Nanobody replacements at the C-terminal end of a phage tail assembly protein

A leucine just short of the C-terminus is the landmark of this site, with all three CDR loops of the starting nanobody gathered around it. The target is a phage tail assembly protein from Enterobacterales, or possibly one domain of it. All structures and effects here are computed by a prediction model that rates the interface, not measured.

Target sequence: MATKKEEKIISEVEIITLSKPLDIDGAKYTTIELRLGDLTGEDMEAAETQVRASGIEIESAHELCKAYLLAVASRAAKINIEYLRKLPIKDASAITLLVQGFLLA

Starting nanobody: QVQLQESGGGLVQAGGSLRLSCAVSGSKIRIKLAGWYRQAPGKQREFVASITSRGFIHYRDSVKGRFTISRDNAKNTVYLQMNSLKPEDTAVYYCNAAAVSLDDPTVLEEYWGQGTQVTVSS

Predicted complex (target, then binder):
Amino acid sequence: MATKKEEKIISEVEIITLSKPLDIDGAKYTTIELRLGDLTGEDMEAAETQVRASGIEIESAHELCKAYLLAVASRAAKINIEYLRKLPIKDASAITLLVQGFLLA
Amino acid sequence: QVQLQESGGGLVQAGGSLRLSCAVSGSKIRIKLAGWYRQAPGKQREFVASITSRGFIHYRDSVKGRFTISRDNAKNTVYLQMNSLKPEDTAVYYCNAAAVSLDDPTVLEEYWGQGTQVTVSS
């Protein structure tokens, strides 16, 4: 029997369980809260500025750019992007896919 | 199969206008993101403009205020209105669309048109 895959509905707030604890200033976190519904156009512009300041040229639509998606996640979680850049690829991928889904809903 | 067909290119004097159209046809795939890219001879393809299914729009800085991207959902068509054209806008313009994969809803698949030539003479 063939099973049709369904598009995921992304909530205004998403909580991601990390594969490894994230250490921020000695405190360890096993989850990241993405407050996607609180994002504004200013956050989108700031995320773009942050990516450019890192020396990355956005060669695609922004919603297809992993660096941009991670910068948006940084703003949604209120976590400095440097911590997110050091996450295991599994966790960074899950986060960027959630952001992408929200932006393209 | 999703198919993208561009039209509206041509030769125009600097300061002139052109409107590019991209007709999207094919299966039931929902287009989440549509956009325009361009490539001049000997240069890398570059992003020009995009519009999401939610209506969120981005532009390359060098075209802001001169170009306008839009959609007509009834016609499944994406437009690029290009005003105040400059010789540096000369390129082949490509329509691009991204849709959720039929096999994996967490994956976007990109589709490209054949391209339409825009030549801006001084």

Numbering is sequential along each chain and follows no antibody scheme. The landmark is target Leu104, and a second patch, target Glu59 to Leu64, meets both the binder's loops and its framework. Each step modifies the template, meaning the best design so far.

Step 1. Owing to K32T+S50T+L108R, the complex is predicted to weaken sharply. In the template, binder Lys32 forms a salt bridge with target Glu7, binder Ser50 touches target Ala61, and binder Leu108 lies against target Gln100 and Leu104. Removing an ion pair while putting charge beside a leucine could be costly, but the variant has no reliable pose to confirm this.

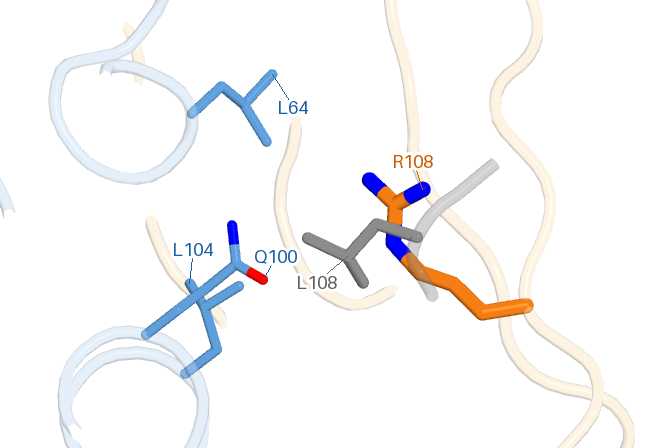
L108R beside target Leu64, Gln100 and Leu104, with the old side chain gray, the new one orange and target residues blue. Each close-up shows one of several predicted models, with close polar atoms joined by dashes; the description keeps to bonds found in a majority of the models.

Step 2. There is reason to expect that R54P+E110R makes binding neither stronger nor weaker. In CDR2, Pro54 loses the arginine's hydrogen bond to the backbone of target Phe102 but still touches target Leu104 and Ala105. Binder Ser53 gains a bond to the Ala105 backbone, perhaps compensating. Binder position 110 contacts target Leu64 with either charge. The template stays.

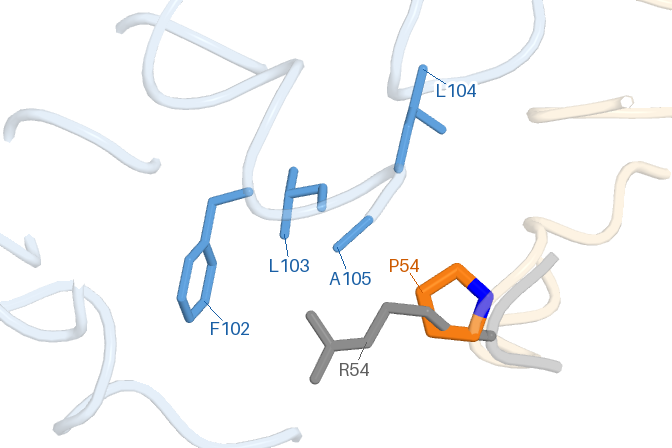
R54P with target Phe102 through Ala105.

Step 3. Following K32L+L33Y, predicted binding is greatly reduced. These CDR1 replacements remove the charge that pairs with target Glu7 and put a large ring where binder Leu33 fits against target Ala61 and Leu64. Either could hurt, and the variant's placement is too uncertain to separate them.

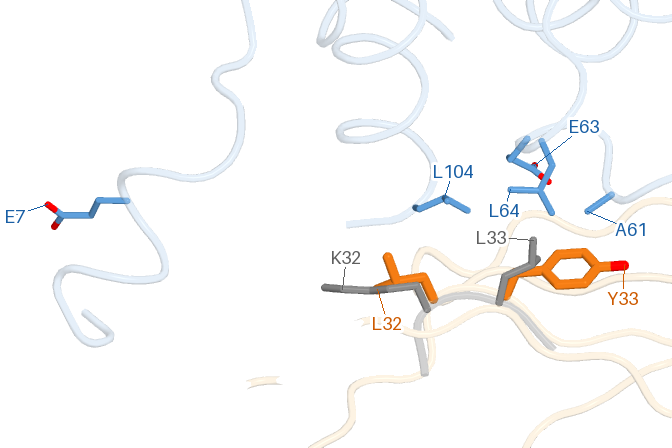
K32L+L33Y near target Glu7, Ala61, Leu64 and Leu104.

Step 4. As far as predicted binding goes, L33W+D103N+D104G is highly detrimental. The binder's CDR3 aspartates do little in the template: Asp103 grazes target Lys5, and Asp104 has no lasting partner. Suspicion therefore falls on tryptophan crowding target Ala61 and Leu64, although no dependable complex emerges to show it.

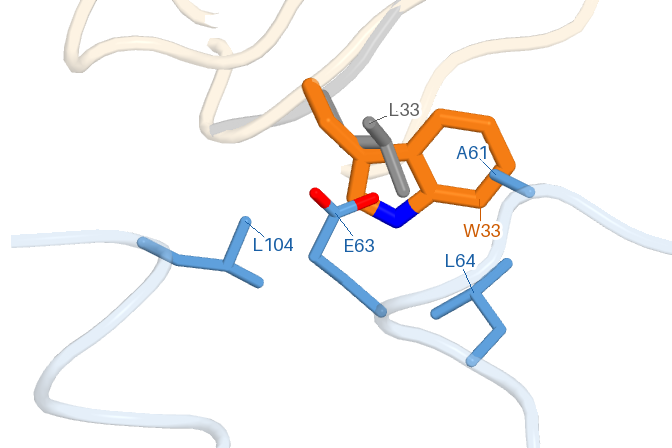
L33W overlaid on the template's pose, with target Ala61, Leu64 and Leu104.

Step 5. Owing to L33K+F56E, the modelled complex weakens greatly and has no settled arrangement. Binder Lys33 would bring charge into the nonpolar contact with target Ala61 and Leu64. In CDR2, Phe56 skims target Glu63, which might repel a glutamate put in its place.

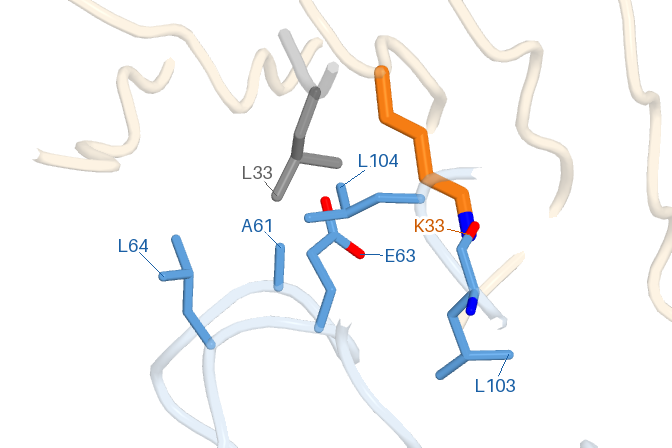
L33K among target Ala61, Glu63, Leu64 and Leu104.

Step 6. There is reason to expect that S50F+D103G makes binding weaker. Binder Phe50 still touches target Ala61, but framework Phe47 trades that alanine for target His62, and binder Leu108 leaves target Leu104. Binder Gly103 gives up a faint contact with target Lys5. The added ring may shift the fit in a way that new CDR2 contacts at the target's C-terminus cannot repay.

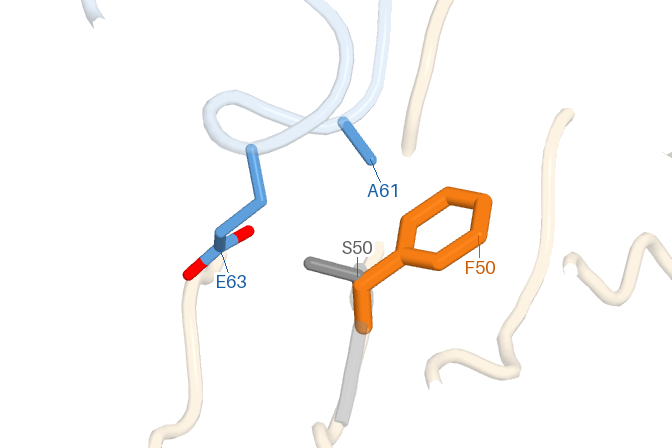
S50F next to target Ala61 and Glu63.

Step 7. Following S50L+F56H+H58T, computed binding drops steeply. All three CDR2 positions face the stretch from target Ala61 to Glu63, with binder His58 resting against target His62. Threonine may be too short to keep that contact, and leucine may crowd the alanine, but there is no trustworthy pose to check.

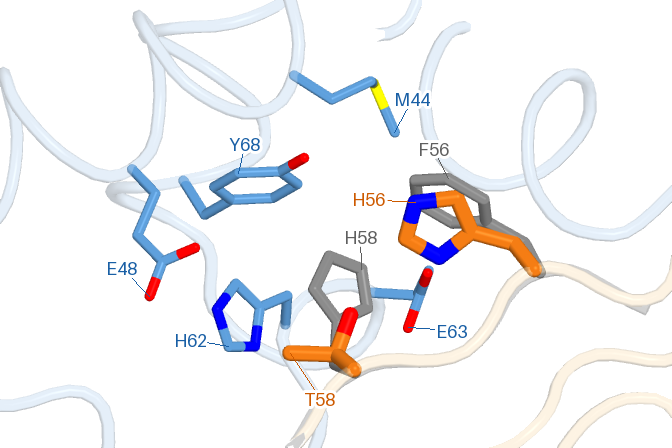
F56H+H58T overlaid on the template's pose, with target Met44, His62 and Glu63.

Step 8. For predicted binding, R54A+P105I+L108F is detrimental. Binder Ala54 loses the hydrogen bond to target Phe102 and only brushes target Ala105, while binder Phe108 hardly reaches target Leu104. Binder Ile105 keeps the proline's contacts with target Lys5 to Glu7, so a looser hold on the C-terminus seems the likelier cause.

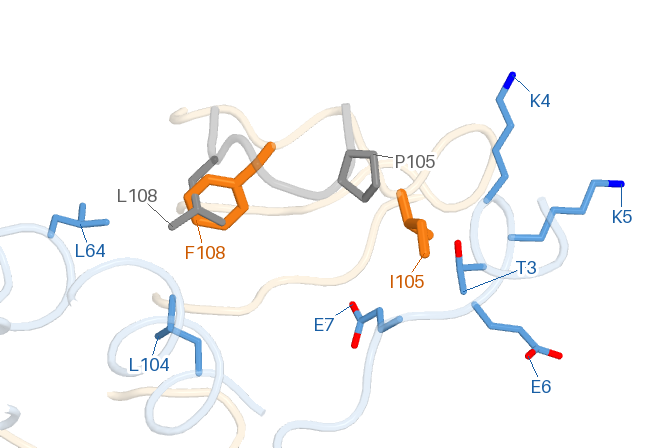
P105I+L108F with target Lys5 to Glu7, Leu64 and Leu104.

Step 9. Owing to T52R+R54F, the complex is expected to weaken severely. In the template, the compact binder Thr52 sits against target Glu63 and Leu104. Arginine might pair with that glutamate but may not fit, and binder Phe54 has no side-chain donor for the target backbone. The variant cannot be placed with confidence, so both explanations are tentative.

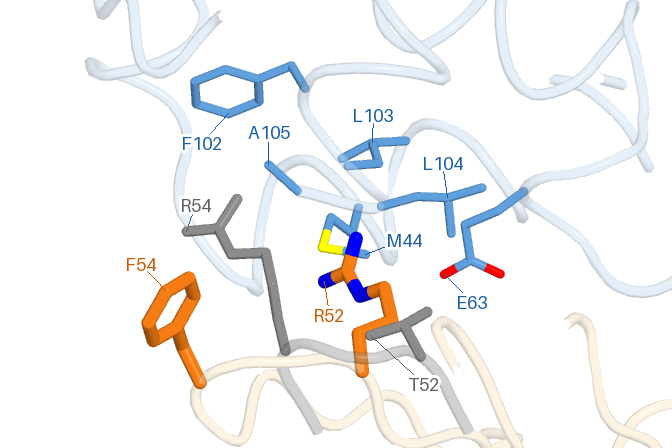
T52R+R54F near target Glu63 and Phe102 through Ala105.

Step 10. There is reason to expect that R54K+P105H leaves binding about the same. Binder Lys54, another long cationic donor, preserves the bond to the backbone of target Phe102. Binder His105 adds hydrogen bonds to the backbone of target Glu6 and Glu7, perhaps merely replacing bonds to water. The starting design remains the template.

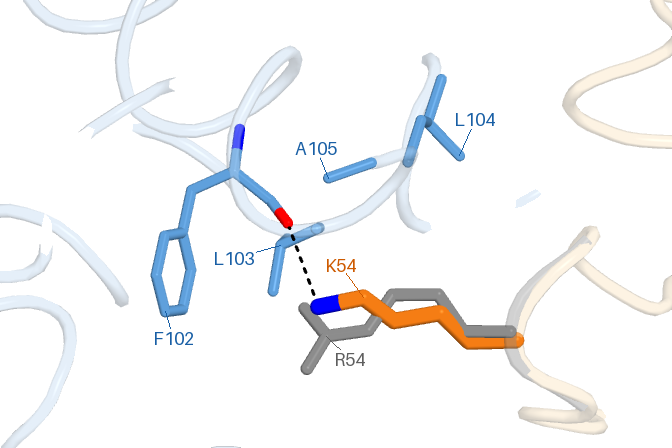
R54K alongside target Phe102 through Ala105.

Step 11. Following S50T+S53P+L108K, predicted binding is much reduced, with no well-defined pose. Binder Ser53 normally hydrogen-bonds to the backbone of target Leu104, and proline has no hydrogen to donate. Binder Lys108 would also put charge beside that leucine. S50T and a cation at 108 occur together in step 1 too, so their effects remain entangled.

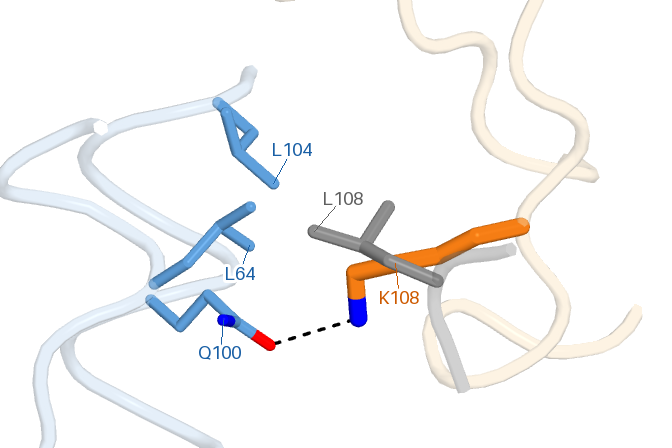
L108K facing target Leu64, Gln100 and Leu104.

Step 12. As far as predicted binding goes, L33I+V100F is beneficial. Binder Ile33 retains target Ala61 and Leu64 and now reaches target Leu104. In CDR3, Val100 only grazes target Glu7, whereas Phe100 also settles against Leu104. Fuller nonpolar cover of that leucine plausibly outweighs the lost hydrogen bond from framework Tyr37 to the Ala61 backbone. Neither replacement is tested alone, and both enter the template.

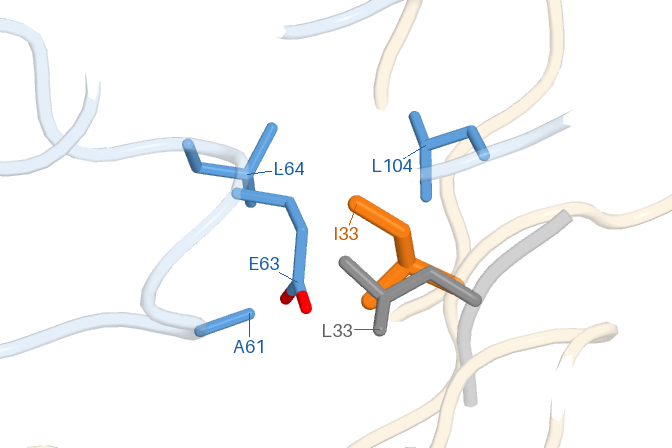
L33I with target Ala61, Glu63, Leu64 and Leu104.

Step 13. Owing to L102F+P105W+L108I, the modelled complex strengthens greatly. Binder Pro105 only skims target Lys5 to Glu7 in the template. Trp105 contacts target Glu7, Ile10, Gly101, Leu104 and Ala105, hydrogen-bonds to the backbone of target Lys8, and uses its own backbone to bond with target Gln100. A broad ring with an NH donor seems well suited to bridging the two ends of the target chain.

Binder Phe102 exchanges the leucine's faint touch on target Lys5 for contact with Glu7 and a backbone-to-backbone bond with Lys8. Binder Ile108, by contrast, loses its predecessor's contacts with target Leu64, Gln100 and Leu104, while binder Phe100 picks up Leu64 and Gln100. The gain belongs to the set, and all three replacements join the template.

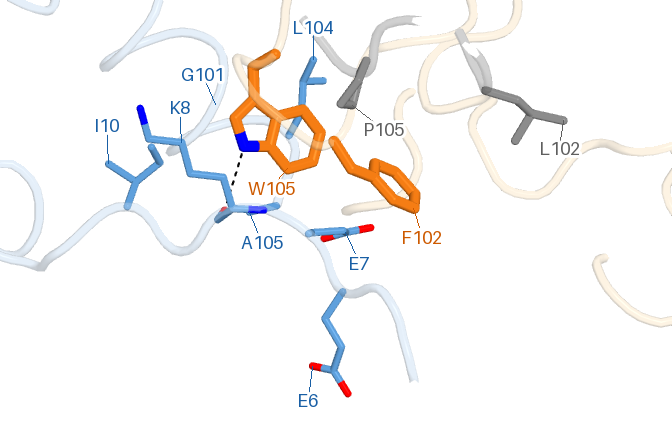
L102F+P105W with target Glu7, Lys8, Ile10, Gly101 and Leu104.

Step 14. There is reason to expect that F56A+D103P+T106I makes binding far weaker. Binder Phe56 now lies against target Met44 and Leu103, and alanine loses both. Binder Ile106 holds target Leu97 more loosely than threonine does. Binder Phe102 and Trp105 also lose their bonds to target Lys8, possibly because Pro103 reshapes the loop between them.

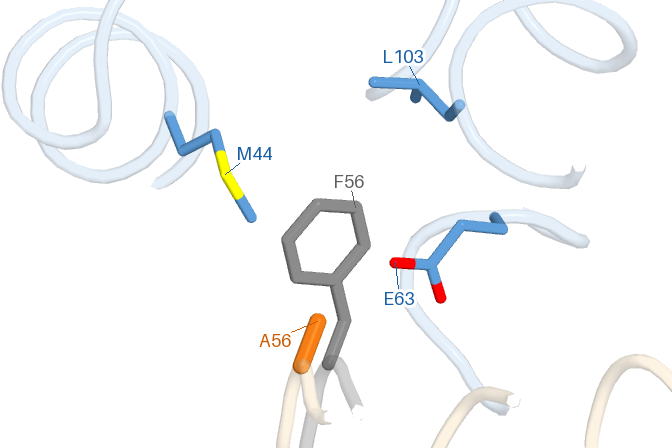
F56A near target Met44, Glu63 and Leu103.

Step 15. Following T52D+F102G+D103E, predicted binding falls heavily, and the binder's position becomes uncertain. Binder Asp52 would place negative charge beside target Glu63. Glycine at binder 102 removes the ring lying on target Glu7 and may loosen the backbone pairing with target Lys8. Binder Asp103 has only marginal contact to lose.

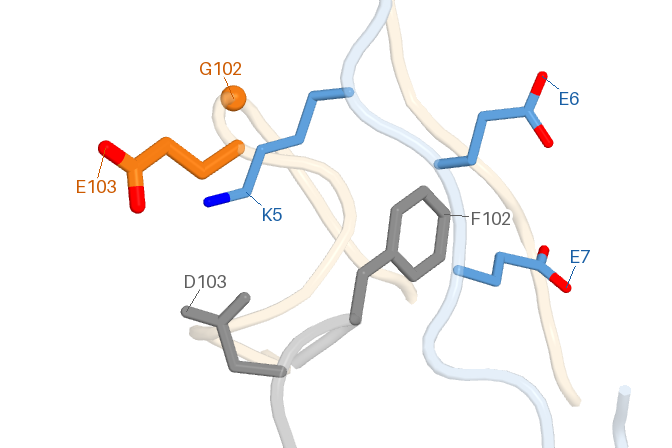
F102G+D103E overlaid on the template's pose, with target Lys5, Glu6 and Glu7.

Step 16. In terms of computed binding, F56W+D103E+D104L is strongly detrimental. Binder Trp56 keeps target Met44 but swaps target Leu103 for Gly41. The replaced aspartates touch the target only lightly, yet binder Lys32 loses its salt bridge and binder Arg54 comes away from target Leu104. Despite some new CDR3 contacts, the larger ring or the altered loop appears to disturb the wider fit.

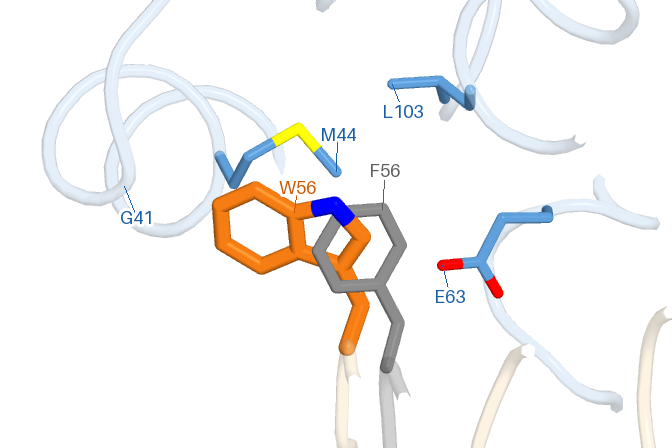
F56W beside target Gly41, Met44, Glu63 and Leu103.

Step 17. Owing to T52V+R54Y+F102W, the complex is predicted to weaken greatly. Binder Val52 loses target Leu104, and binder Tyr54 bonds to target Glu63 instead of the C-terminal backbone. Binder Trp102 moves to target Lys5, giving up Glu7 and Lys8, and the salt bridge from binder Lys32 disappears. With so many anchors lost together, no single replacement can be blamed.

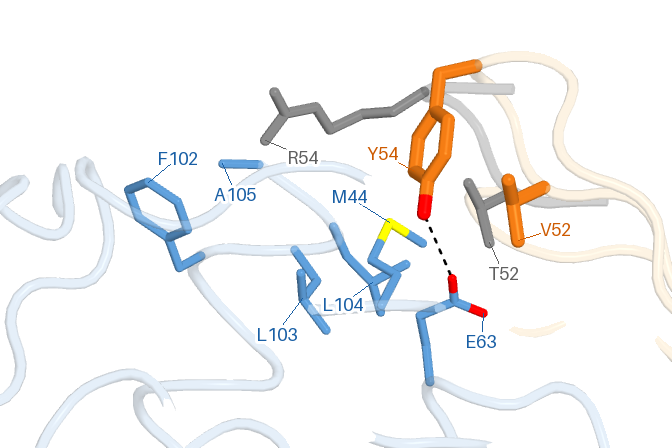
T52V+R54Y with target Glu63 and Phe102 through Ala105.

The best design overall comes from step 13. It carries L33I+V100F+L102F+P105W+L108I and is predicted to bind far better than the start, with a confidently modelled interface.

Final sequence: QVQLQESGGGLVQAGGSLRLSCAVSGSKIRIKIAGWYRQAPGKQREFVASITSRGFIHYRDSVKGRFTISRDNAKNTVYLQMNSLKPEDTAVYYCNAAAFSFDDWTVIEEYWGQGTQVTVSS

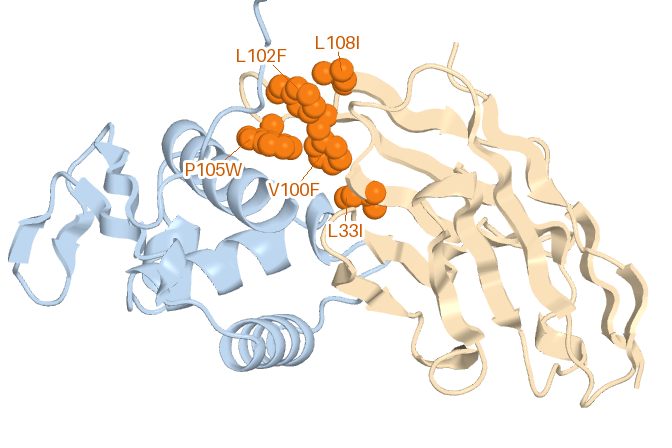
The whole final complex, with the target pale blue, the binder pale orange and side chains that differ from the start as orange spheres.

The predictions favor a binder that surrounds target Leu104 with nonpolar surface and holds both ends of the target chain. On the binder, that means aliphatic Ile33 and aromatic Phe100 over target Leu64 and Leu104, aromatic Phe102 and Trp105 along target Glu7 and Lys8, and cationic Lys32 paired with Glu7. In CDR2, they favor small hydroxyl residues at 50, 52 and 53, and phenylalanine at 56 against target Met44 and Leu103. Binder Arg54 bonds to the C-terminal backbone, although designs with lysine or proline there fare about as well.

They disfavor large rings or charge at binder 33, loss of Lys32, extra bulk at 50, charge at 52, cations at 108, aromatics or alanine at 54, and changes to Phe56 or the CDR3 aspartates. Each of these is seen only alongside other replacements, so the warnings apply most firmly to the combinations tried.